DUF4625 domain-containing protein: antibody Fv design steps

Target, DUF4625 domain-containing protein (Bacteroidota): MRYFIVLLSITLITFSCTKPNHTPEGPTDVRIRNITDQDFSNVFVDTGGGNHNYGNIAAGDETGYHRFEKAYPDAEVTVMINGEEYTTGKQDYTFATYIGPDKITYEVYILNPGQKKLAVDIILEGPIEDK
Starting antibody Fv, with VH as H: and VL as L:, each numbered sequentially: VH: EVKLEESGGGLVQPGGSMKLSCAASGFDFEDNNMDWVRQSPEKGLEWVAEIYDKSSGYAIHYAESVKGRFTVSRDDSKSSVYLQMNSLRAEDTGIYYCSGKKQYYWGQGTLVTVSA VL: QVVLTQSPGIMSASPGEKVTITCSASSSKRETYWFQQKPGTSPKLWIYSRSNLASGVPARFRGSGSGTSYSLTISRMEAEDAATYYCQQKYLGIKTFGGGTKLEIK

Predicted structure:
């Protein structure tokens, strides 16, 4: 009788005290790929979990990876093209979850050239490499 | 309470035109992209178009199957998105849904029948 | 354009069975979304960004995959899980659905 009550108490405490296991939120290694025919300069990226300036990315080129603490599937990206600023604008992360400990590529393309807007598509490259 | 309500569907002859409407409420419509998605028994779900929000310059993407025939537009003051369909074909027959906020919200759909 | 091939097209499962639905993509490493649709209702976002459950989705559902192959798994089938499931990917602003998998309860 007492063992049954203790088991029930332990079970209830375990259910009420334990949080669900969640995938770690990071770190995330992020590279940028310029899939346009325009050279980018002053490439600034905010993943929603950190920011970094990747410098210049020629048309069709990509960067190496930079390690962020966390990254969303979308990012705020700002570049200069021929002296003019192009941007994704602010991103809405409602209902979004951090990518987790993965390597990703943000592919950047021009969404609307008249209003100088960019968009990002993500490539999930695979698990992050420790060390 | 989020609601998306499609309207404007019905019977139309091939080569005809039709305009669908979707009225949205209960979320920040002006800050979100909106999609049109159609469904038929033969093809299942088929994405049709996306119109981006104001901060993205109201950019638009179309499925190749509708490009040049369909035009999406929006009116943020009425929280509404529209789909103008021209040169309709039998294969455009289906239920047309609007969807918003990264496809979390869906309307109930409006039936479009393209038949002689 | 991305081509998504779902497998199987139709399947049945008894309560308690493990169910796996597969989505094969012509493009590699893209984000994958899953939608559930029951007869007479609108689609519901079910799984986003490959493996994340949408709000209200039971924990028995799991999304996984890499490269060109992605799966939706139900650890133990329940009657309410009978529905048609669609995968979706986005590439350069163009969204594509798979052909759907109709899951029936035995």
């Amino acid at each position: 009788m007492r063992y049954f009550i203790v088991l029930l108490s332990i079970t209830l405490i375990t259910f009420s005290c334990t949080k669900p296991n969640h995938t770690p939120e990071g770190p995330t290694d992020v590279r940028i790929r310029n899939i346009t025919d325009q050279d980018f300069s002053n490439v600034f990226v905010d993943t929603g979990g950190g920011n970094h300036n990747y410098g210049n990315i020629a048309a069709g080129d990509e960067t190496g990876y930079h390690r962020f603490e966390k990254a969303y599937p979308d990012a705020e990206v700002t570049v200069m093209i021929n002296g003019e600023e192009y941007t994704t604008g602010k991103q809405d992360y409602t209902f979004a979850t951090y990518i987790g400990p993965d390597k990703i590529t943000y592919e950047v393309y021009i969404l609307n050239p008249g209003q100088k807007k960019l968009a990002v598509d993500i490539i999930l490259e695979g698990p992050i490499e420790d060390k | 309470e989020v609601k998306l309500e499609e309207s404007g569907g019905g019977l139309v002859q091939p080569g005809g035109s039709m305009k669908l409407s979707c009225a949205a409420s209960g979320f920040d419509f002006e800050d979100n992209n909106m999609d049109w998605v159609r469904q038929s028994p033969e093809k299942g779900l088929e994405w049709v178009a996306e119109i981006y929000d104001k901060s993205s310059g109201y950019a638009i993407h179309y499925a190749e199957s509708v490009k040049g025939r369909f035009t999406v537009s929006r009116d943020d003051s009425k929280s509404s998105v529209y789909l103008q369909m021209n040169s309709l074909r039998a294969e455009d027959t289906g239920i047309y849904y609007c969807s918003g906020k990264k496809q979390y919200y869906w309307g109930q759909g409006t039936l479009v029948t393209v038949s002689a | 354009q991305v081509v998504l091939t779902q497998s199987p097209g139709i399947m049945s499962a008894s309560p308690g069975e493990k169910v796996t639905i597969t989505c094969s993509a012509s493009s590699s490493k893209r984000e994958t979304y899953w939608f559930q649709q029951k007869p007479g209702t609108s689609p519901k976002l079910w799984i986003y960004s490959r493996s994340n459950l949408a709000s209200g989705v039971p924990a028995r559902f799991r999304g996984s995959g890499s490269g060109t192959s992605y799966s939706l798994t139900i650890s133990r089938m329940e009657a309410e899980d009978a529905a048609t499931y669609y995968c979706q990917q986005k590439y350069l602003g163009i969204k594509t659905f798979g052909g759907g998998t109709k899951l029936e309860i035995k």

The structures here, and every call on whether a change strengthens, weakens or preserves binding, come from computation and not from measurement.

Step 1 makes four changes to the template: H:Tyr105Ala, L:Lys29Tyr, L:Arg50Met and L:Lys90Glu. H:Tyr105 packs against target Phe95. L:Lys29 lies along target Ile123 and Leu124, shares a backbone-to-backbone hydrogen bond with Leu124 and pairs its charge with Glu125. L:Arg50 forms a salt bridge with target Asp102 and packs on Leu124, while L:Lys90 only grazes Asp121. With these four changes, predicted binding weakens greatly, and the template stays. The model does not place this variant reliably, so its new contacts cannot be read. One possible cause is L:Lys90Glu, which sets a negative charge near the negative Asp121.

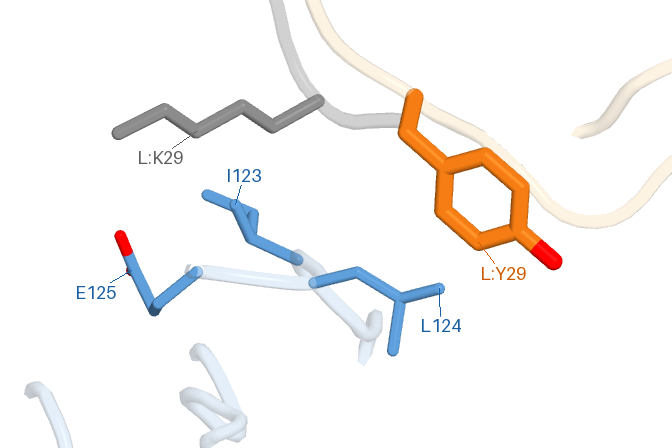
L:Lys29Tyr near target Ile123, Leu124 and Glu125, with the old side chain in gray, the new one in orange and the target's residues in blue. Dashes in these pictures mark polar contacts in a single prediction; the text follows the consensus of the predictions, so the two can differ.

Step 2 combines H:Tyr104Phe, H:Tyr105Arg, L:Ser49Arg and L:Leu92Thr. In the template, H:Tyr104 packs on target Phe95 and its side chain hydrogen-bonds to that residue's backbone; H:Tyr105 packs on the same ring. L:Ser49 is only just in reach of target Pro73. L:Leu92 packs on Ile35 and Tyr109, and its backbone hydrogen-bonds to Asp121. Scored together, the four changes get a clear verdict: strongly detrimental, as a prediction. The template is kept. Again no dependable placement comes out. H:Tyr105Arg may contribute, since it swaps an aromatic ring facing Phe95 for a charged chain.

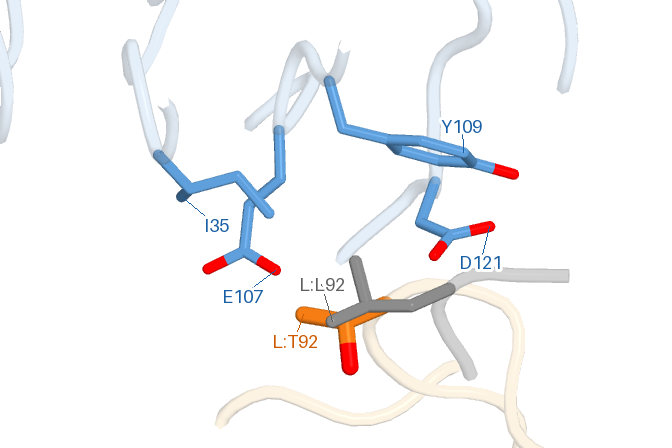
L:Leu92Thr and the target residues around it, Ile35, Glu107, Tyr109 and Asp121.

Step 3 pairs H:Gly57Val with H:Tyr104Met. H:Gly57 offers a backbone hydrogen bond to target Asn112, and H:Tyr104 has the packing and hydrogen bond at Phe95 described above. Against the target, this pair makes for a much worse binder by prediction, so the template stands. Val57 now packs on target Gln115 but no longer hydrogen-bonds to Asn112, and Met104 keeps only its packing on Phe95. Nearby, H:Ser55 loses its backbone hydrogen bond to Lys117, H:Ala59 loses its packing on Leu111, and H:Asp28 no longer sits close to the like-charged Asp92. Perhaps the added bulk at position 57 disturbs how this loop rests on the target.

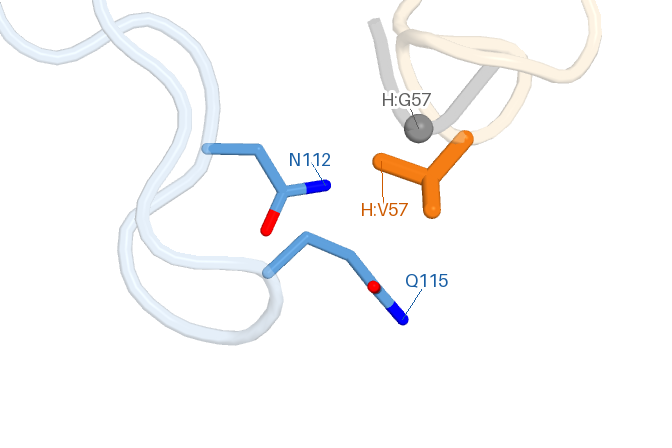
H:Gly57Val beside target Asn112 and Gln115.

Step 4 brings H:Tyr105Glu, L:Arg50Tyr, L:Tyr91Ile and L:Gly93Phe. H:Tyr105 packs on target Phe95, and L:Arg50 pairs with Asp102 and packs on Leu124. L:Tyr91 lightly meets Glu107 and Asp121, and L:Gly93 makes a backbone hydrogen bond to Tyr109. With all four applied, binding to the target is presumably much reduced, and the template does not change. The predicted complex is too uncertain to give contacts. A large ring at position 93, where the template has no side chain at all, could plausibly crowd the approach to Tyr109.

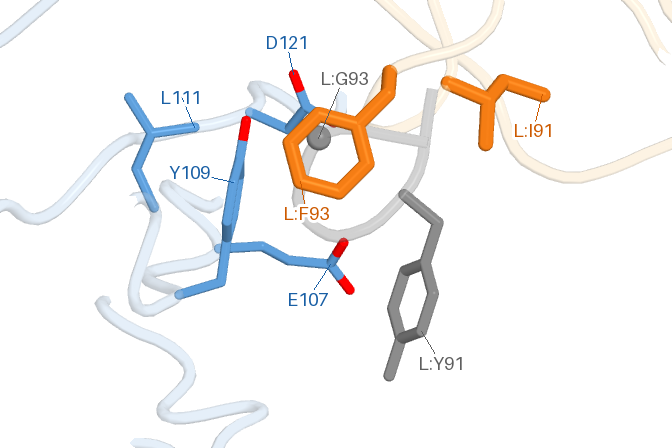
L:Gly93Phe and L:Tyr91Ile among target Glu107, Tyr109, Leu111 and Asp121.

Step 5 tries L:Lys29Gly with L:Arg50Thr. L:Lys29 has its packing on target Ile123 and Leu124, its backbone bond to Leu124 and its salt bridge with Glu125; L:Arg50 has its salt bridge with Asp102 and its packing on Leu124. The binding outlook for this pair is likely neutral, and the template is retained. Gly29 keeps the backbone-to-backbone bond with Leu124, Thr50 has no lasting contact, and L:Tyr48 loses its hydrogen bond to the backbone of Phe95. Two salt bridges vanish at little predicted cost, which suggests that these charges add little on balance.

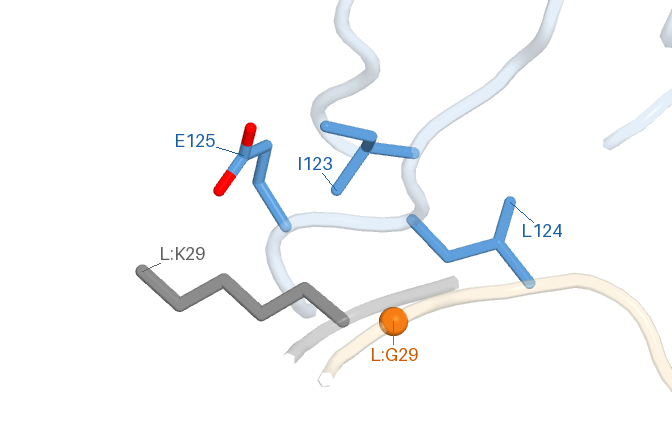
L:Lys29Gly, made together with L:Arg50Thr, near target Ile123, Leu124 and Glu125.

Step 6 is a single change, L:Glu31Leu. L:Glu31 packs on target Ile122. With Leu here, predicted binding improves, and this variant becomes the template. Leu31 packs on Pro73, Ile122 and Leu124. Elsewhere H:Lys102 loses its salt bridge with Asp74, and L:Tyr48 loses its hydrogen bonds to Thr97 and to the backbone of Phe95. The likely reason is that a nonpolar side chain suits this greasy patch better than a charged one.

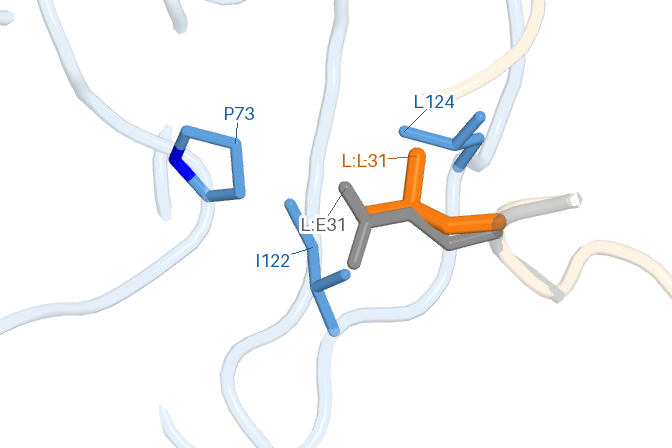
L:Glu31Leu with target Pro73, Ile122 and Leu124.

Step 7 makes H:Tyr52Gly, H:Ser55Glu, H:Gly57Leu and L:Lys29Trp. H:Tyr52 packs on target Leu111, while H:Ser55 and H:Gly57 make backbone hydrogen bonds to Lys117 and Asn112. L:Lys29 still has its contacts with Ile123, Leu124 and Glu125. The variant is scored as strongly detrimental in the model, and the template remains. Gly52 touches nothing steadily. Glu55 gains a salt bridge with Lys117 and a hydrogen bond to the backbone of Lys90, Leu57 packs on Asn112 and Gln115, and Trp29 packs on Leu124 and Gly126 without the old backbone bond. Losing the aromatic side chain at 52 may outweigh the gains, though the four changes cannot be separated.

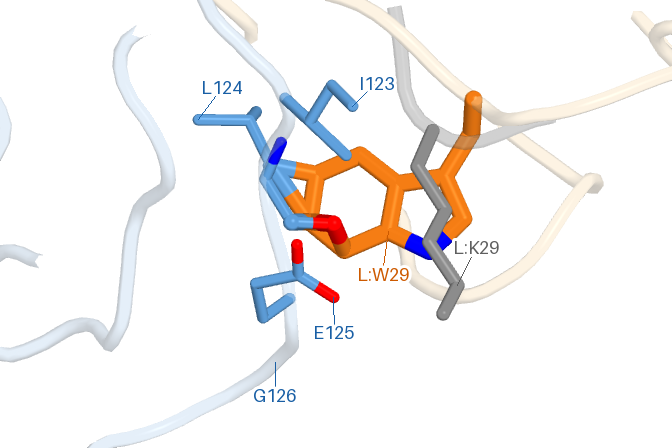
L:Lys29Trp near target Ile123, Leu124, Glu125 and Gly126.

Step 8 takes H:Ser56Asn, H:Lys101His, H:Tyr104Leu and L:Leu92Lys. H:Ser56 has only slight contact with target Leu111 and Lys117. H:Lys101 pairs with Asp92 and packs on Thr94 and Phe95, where H:Tyr104 also packs. L:Leu92 packs on Ile35 and Tyr109 and has its backbone bond to Asp121. Against the target, the set makes for a worse binder by prediction, and the template holds. Asn56 now packs on Leu111, His101 keeps its packing but not the salt bridge, Leu104 still packs on Phe95, and Lys92 keeps Ile35 and the backbone bond but loses Tyr109. The ring missing at 104, opposite Phe95, is one possible cause.

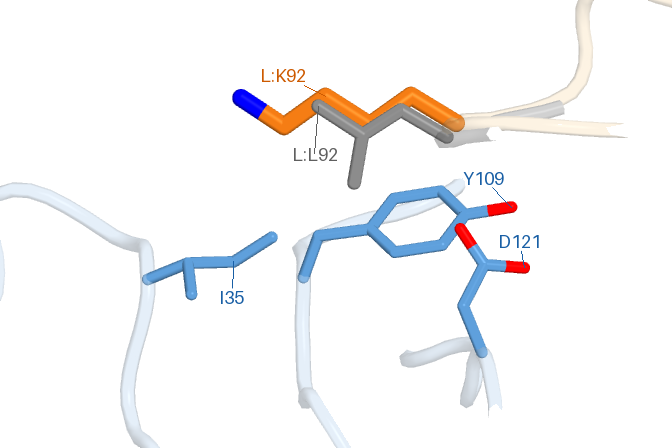
L:Leu92Lys with target Ile35, Tyr109 and Asp121.

Step 9 changes one residue, H:Ser56Asp. H:Ser56 has the same slight contact with target Leu111 and Lys117. With Asp applied, binding is presumably maintained, neither clearly better nor worse, so the template stays. Asp56 packs on Leu111, makes a backbone hydrogen bond to Asn112 and forms a salt bridge with Lys117. H:Lys102 gains a hydrogen bond to the backbone of Thr94, while H:Lys101 stops packing on Thr94. Opposite charges meet here, yet the extra contacts seem to bring little net benefit.

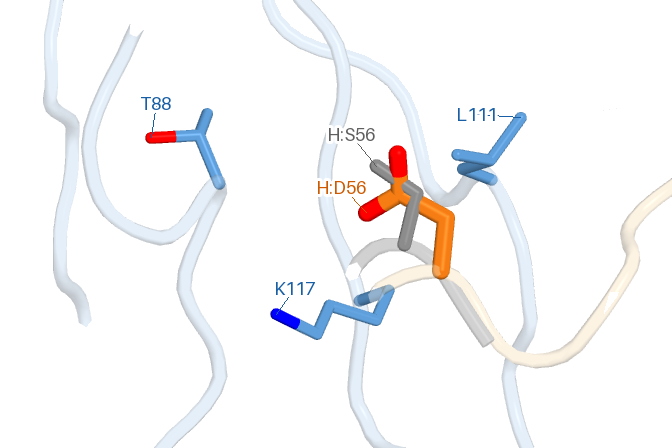
H:Ser56Asp near target Thr88, Leu111 and Lys117.

Step 10 joins H:Ser56Asn and L:Lys29Gly. H:Ser56 is still in light contact with target Leu111 and Lys117, and L:Lys29 still packs on Ile123 and Leu124, bonds to Leu124 through its backbone and pairs with Glu125. The binding outlook is likely positive, and this variant is the new template. Asn56 packs on Leu111, Gly29 keeps the backbone bond, and L:Leu92 now also packs on Asp121. The fuller contact at 56 may help, but the credit cannot be divided between the two changes.

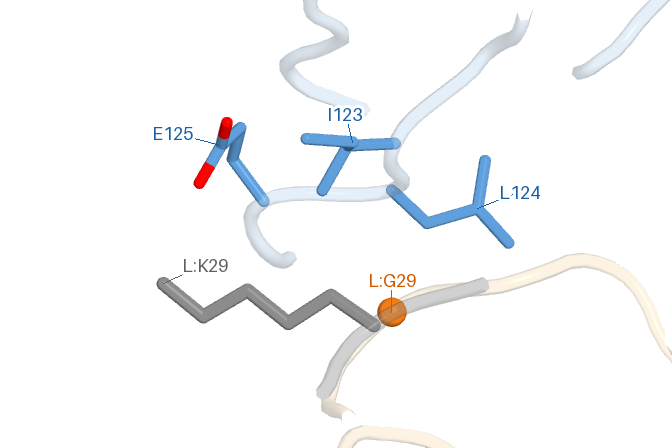
L:Lys29Gly, made together with H:Ser56Asn, near target Ile123, Leu124 and Glu125.

Step 11 tests H:Asn32Arg with L:Gly29Val. H:Asn32 has no steady contact with the target, and L:Gly29 has only its backbone bond to Leu124. With this pair, predicted binding weakens, and the template is unchanged. Arg32 forms a salt bridge with Asp92, and Val29 keeps the backbone bond and packs on Leu124. L:Leu31 reaches Ile99, L:Arg50 hydrogen-bonds to the backbone of Ile99, and L:Asn52 hydrogen-bonds to Thr97. Lost are the salt bridges from L:Arg30 to Glu107 and from L:Lys90 to Asp121, and the packing of L:Leu92 on Asp121. With gains and losses this mixed, the contacts do not settle why.

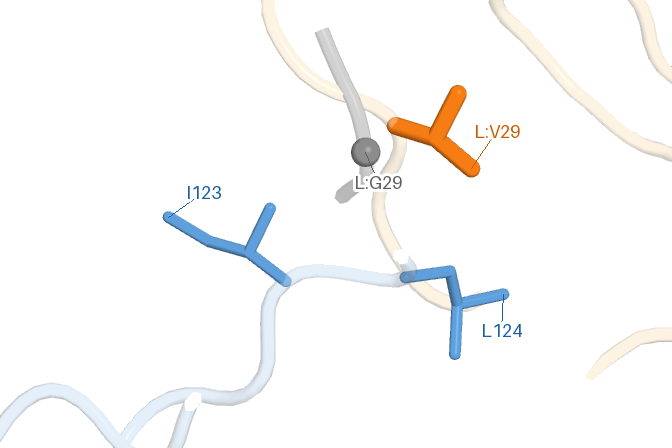
L:Gly29Val beside target Ile123 and Leu124.

Step 12 makes H:Asn32Tyr and L:Ser28Gly. H:Asn32 has no steady partner, and L:Ser28 only brushes target Ile123. Scored as a pair, they come out detrimental in the prediction, and the template stays. Tyr32 comes lightly against Asp92 and Thr94, and Gly28 touches nothing steadily. H:Lys101 loses its packing on Thr94, and L:Lys90 its salt bridge with Asp121. The larger Tyr32 may be crowding H:Lys101 at Thr94.

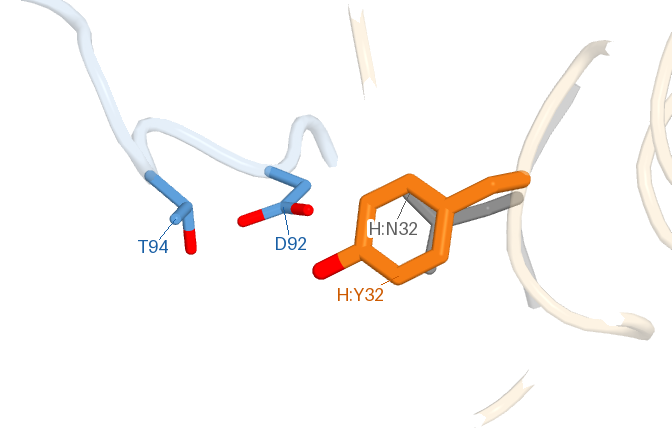
H:Asn32Tyr near target Asp92 and Thr94.

Step 13 combines H:Asn56Ser and L:Gly29Phe. H:Asn56 packs on target Leu111, and L:Gly29 has its backbone bond to Leu124. Against the target, the pair makes for a far worse binder, as modelled, and the template stands. Ser56 makes only faint contact with Leu111, Asn112 and Lys117. Phe29 keeps the backbone bond and packs on Leu124, but L:Lys90 loses its salt bridge with Asp121 and L:Leu92 its packing there. A bulky ring at 29 may cost more than its packing returns, though the pair cannot be untangled.

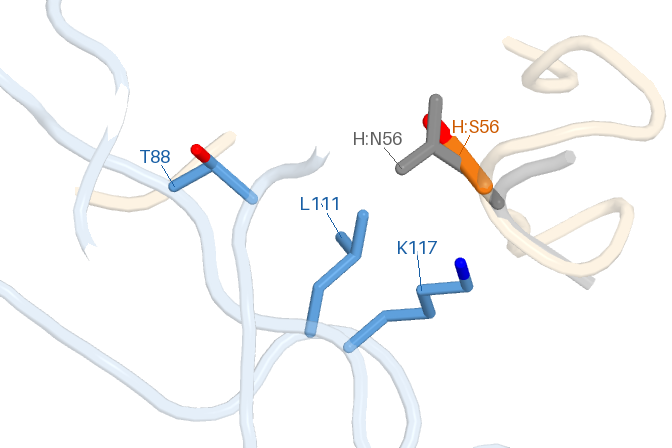
H:Asn56Ser near target Thr88, Leu111 and Lys117.

Step 14 is L:Tyr48Phe alone. L:Tyr48 packs on target Ala96 and Thr97. With Phe applied, binding is presumably maintained, and the template is kept. Phe48 packs on Phe95 and Ala96. The two residues differ only by a hydroxyl, which makes no hydrogen bond to the target in this template, so the ring probably does most of the work.

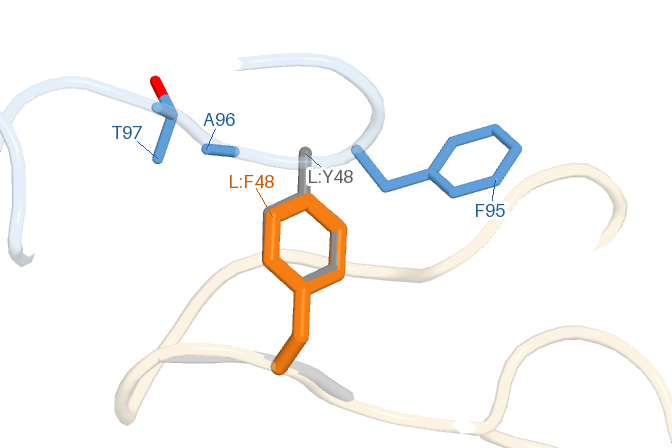
L:Tyr48Phe with target Phe95, Ala96 and Thr97.

Step 15 pairs L:Gly29Ser with L:Tyr48Trp. L:Gly29 has its backbone bond to target Leu124, and L:Tyr48 packs on Ala96 and Thr97. The binding outlook is likely negative, and the template does not move. Ser29 keeps the backbone bond, adds a side-chain hydrogen bond to the backbone of Leu124 and packs on it; Trp48 packs on Pro73, Ala96 and Thr97. H:Asn56 gains a backbone hydrogen bond to Asn112, and H:Lys101 and H:Lys102 gain salt bridges with Asp92 and Asp74. Only the packing of L:Leu92 on Asp121 goes. The contacts do not explain this result.

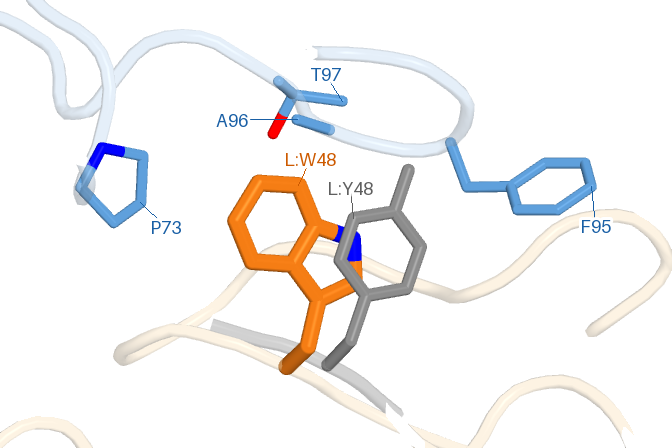
L:Tyr48Trp near target Pro73, Phe95, Ala96 and Thr97.

Step 16 applies H:Tyr104Met, L:Arg30Asp, L:Ser49Ile and L:Leu92Asn. H:Tyr104 packs on target Phe95. L:Arg30 forms a salt bridge with Glu107 and packs on Ile123, and L:Ser49 is at the edge of contact with Pro73. L:Leu92 packs on Ile35, Tyr109 and Asp121 and has its backbone bond to Asp121. With these changes, predicted binding falls sharply, and the template remains. The pose is too unsure to interpret. L:Arg30Asp may be part of it, since it faces Glu107 with a like charge.

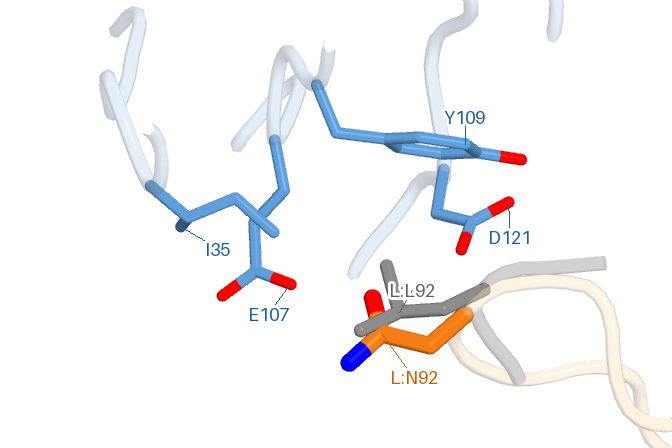
L:Leu92Asn with target Ile35, Glu107, Tyr109 and Asp121.

Step 17 brings H:Lys101His, H:Gln103Leu, L:Arg30Leu and L:Leu92Lys. H:Lys101 packs on target Thr94 and Phe95, and H:Gln103 has no steady contact. L:Arg30 has its salt bridge with Glu107 and its packing on Ile123, and L:Leu92 its packing on Ile35, Tyr109 and Asp121 and its backbone bond to Asp121. The set is scored as beneficial in the prediction and becomes the template. His101 keeps its packing and hydrogen-bonds to the backbone of Thr94. Leu103 still touches nothing steadily, Leu30 only skims Ile122 and Ile123, and Lys92 keeps Ile35 and the backbone bond. L:Tyr91 now packs on and hydrogen-bonds to Glu107, and H:Lys102 regains its salt bridge with Asp74 but loses its hydrogen bond to the backbone of Asp92. L:Lys90 loses its salt bridge with Asp121. Perhaps removing Arg30 leaves Glu107 free for Tyr91, but no single change can be credited.

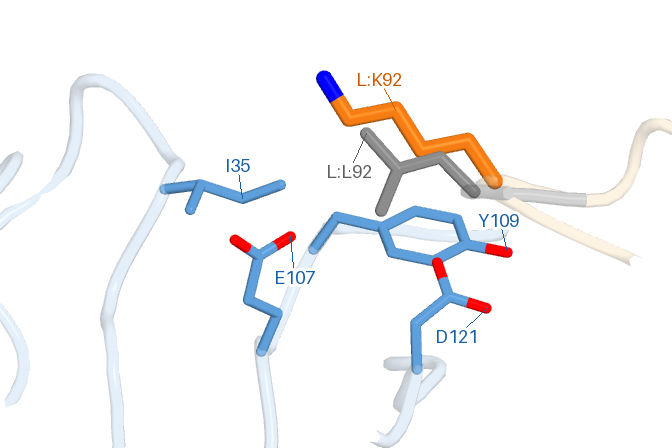
L:Leu92Lys, made together with L:Arg30Leu, near target Ile35, Glu107, Tyr109 and Asp121.

The step 17 variant is the best of the run, and its predicted binding is far better than the starting design's. It carries H:Ser56Asn, H:Lys101His, H:Gln103Leu, L:Lys29Gly, L:Arg30Leu, L:Glu31Leu and L:Leu92Lys.

Final design: VH: EVKLEESGGGLVQPGGSMKLSCAASGFDFEDNNMDWVRQSPEKGLEWVAEIYDKSNGYAIHYAESVKGRFTVSRDDSKSSVYLQMNSLRAEDTGIYYCSGHKLYYWGQGTLVTVSA VL: QVVLTQSPGIMSASPGEKVTITCSASSSGLLTYWFQQKPGTSPKLWIYSRSNLASGVPARFRGSGSGTSYSLTISRMEAEDAATYYCQQKYKGIKTFGGGTKLEIK

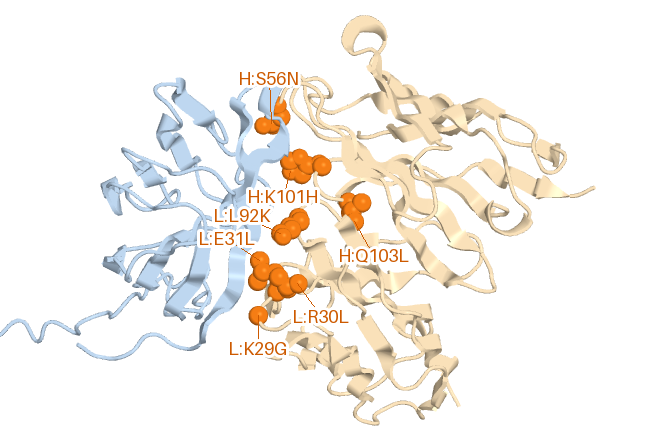
The whole final complex, with the target in pale blue, the binder in pale orange and the side chains that differ from the start as orange spheres.

What this target wants from a binder, as far as the predictions go, is first of all aromatic side chains around Phe95. H:Tyr104 and H:Tyr105 pack there, and every set that replaces either one is predicted to do worse, though always with other changes alongside. At L:48 the ring seems to matter more than the hydroxyl: Phe matches Tyr, while Trp appears only in a weaker pair. H:Tyr52 packs on Leu111, and its one replacement, Gly, falls in a much weaker set.

The clearest lesson is at L:31, where Leu alone improves the prediction by covering Pro73, Ile122 and Leu124. A nonpolar side chain is favored there over an acidic one. At H:56, Asn packs on Leu111 and belongs to an improved pair, while Asp alone changes little.

Some places favor having no side chain. Gly at L:29 keeps the backbone bond to Leu124, and Tyr, Trp, Val, Phe and Ser there all fall in weaker sets. Val and Leu at H:57, and Phe at L:93, do so too. None of these was tried alone.

Charge needs care. The predictions favor keeping acidic side chains away from Glu107 and Asp121, so Asp at L:30 and Glu at L:90 look like poor choices, though each was tested only in company. Salt bridges are no guarantee: the final design does without those of L:Lys29, L:Arg30 and L:Lys90. His at H:101 and Lys at L:92 appear in one weaker set and one better set, so their value seems to depend on what surrounds them.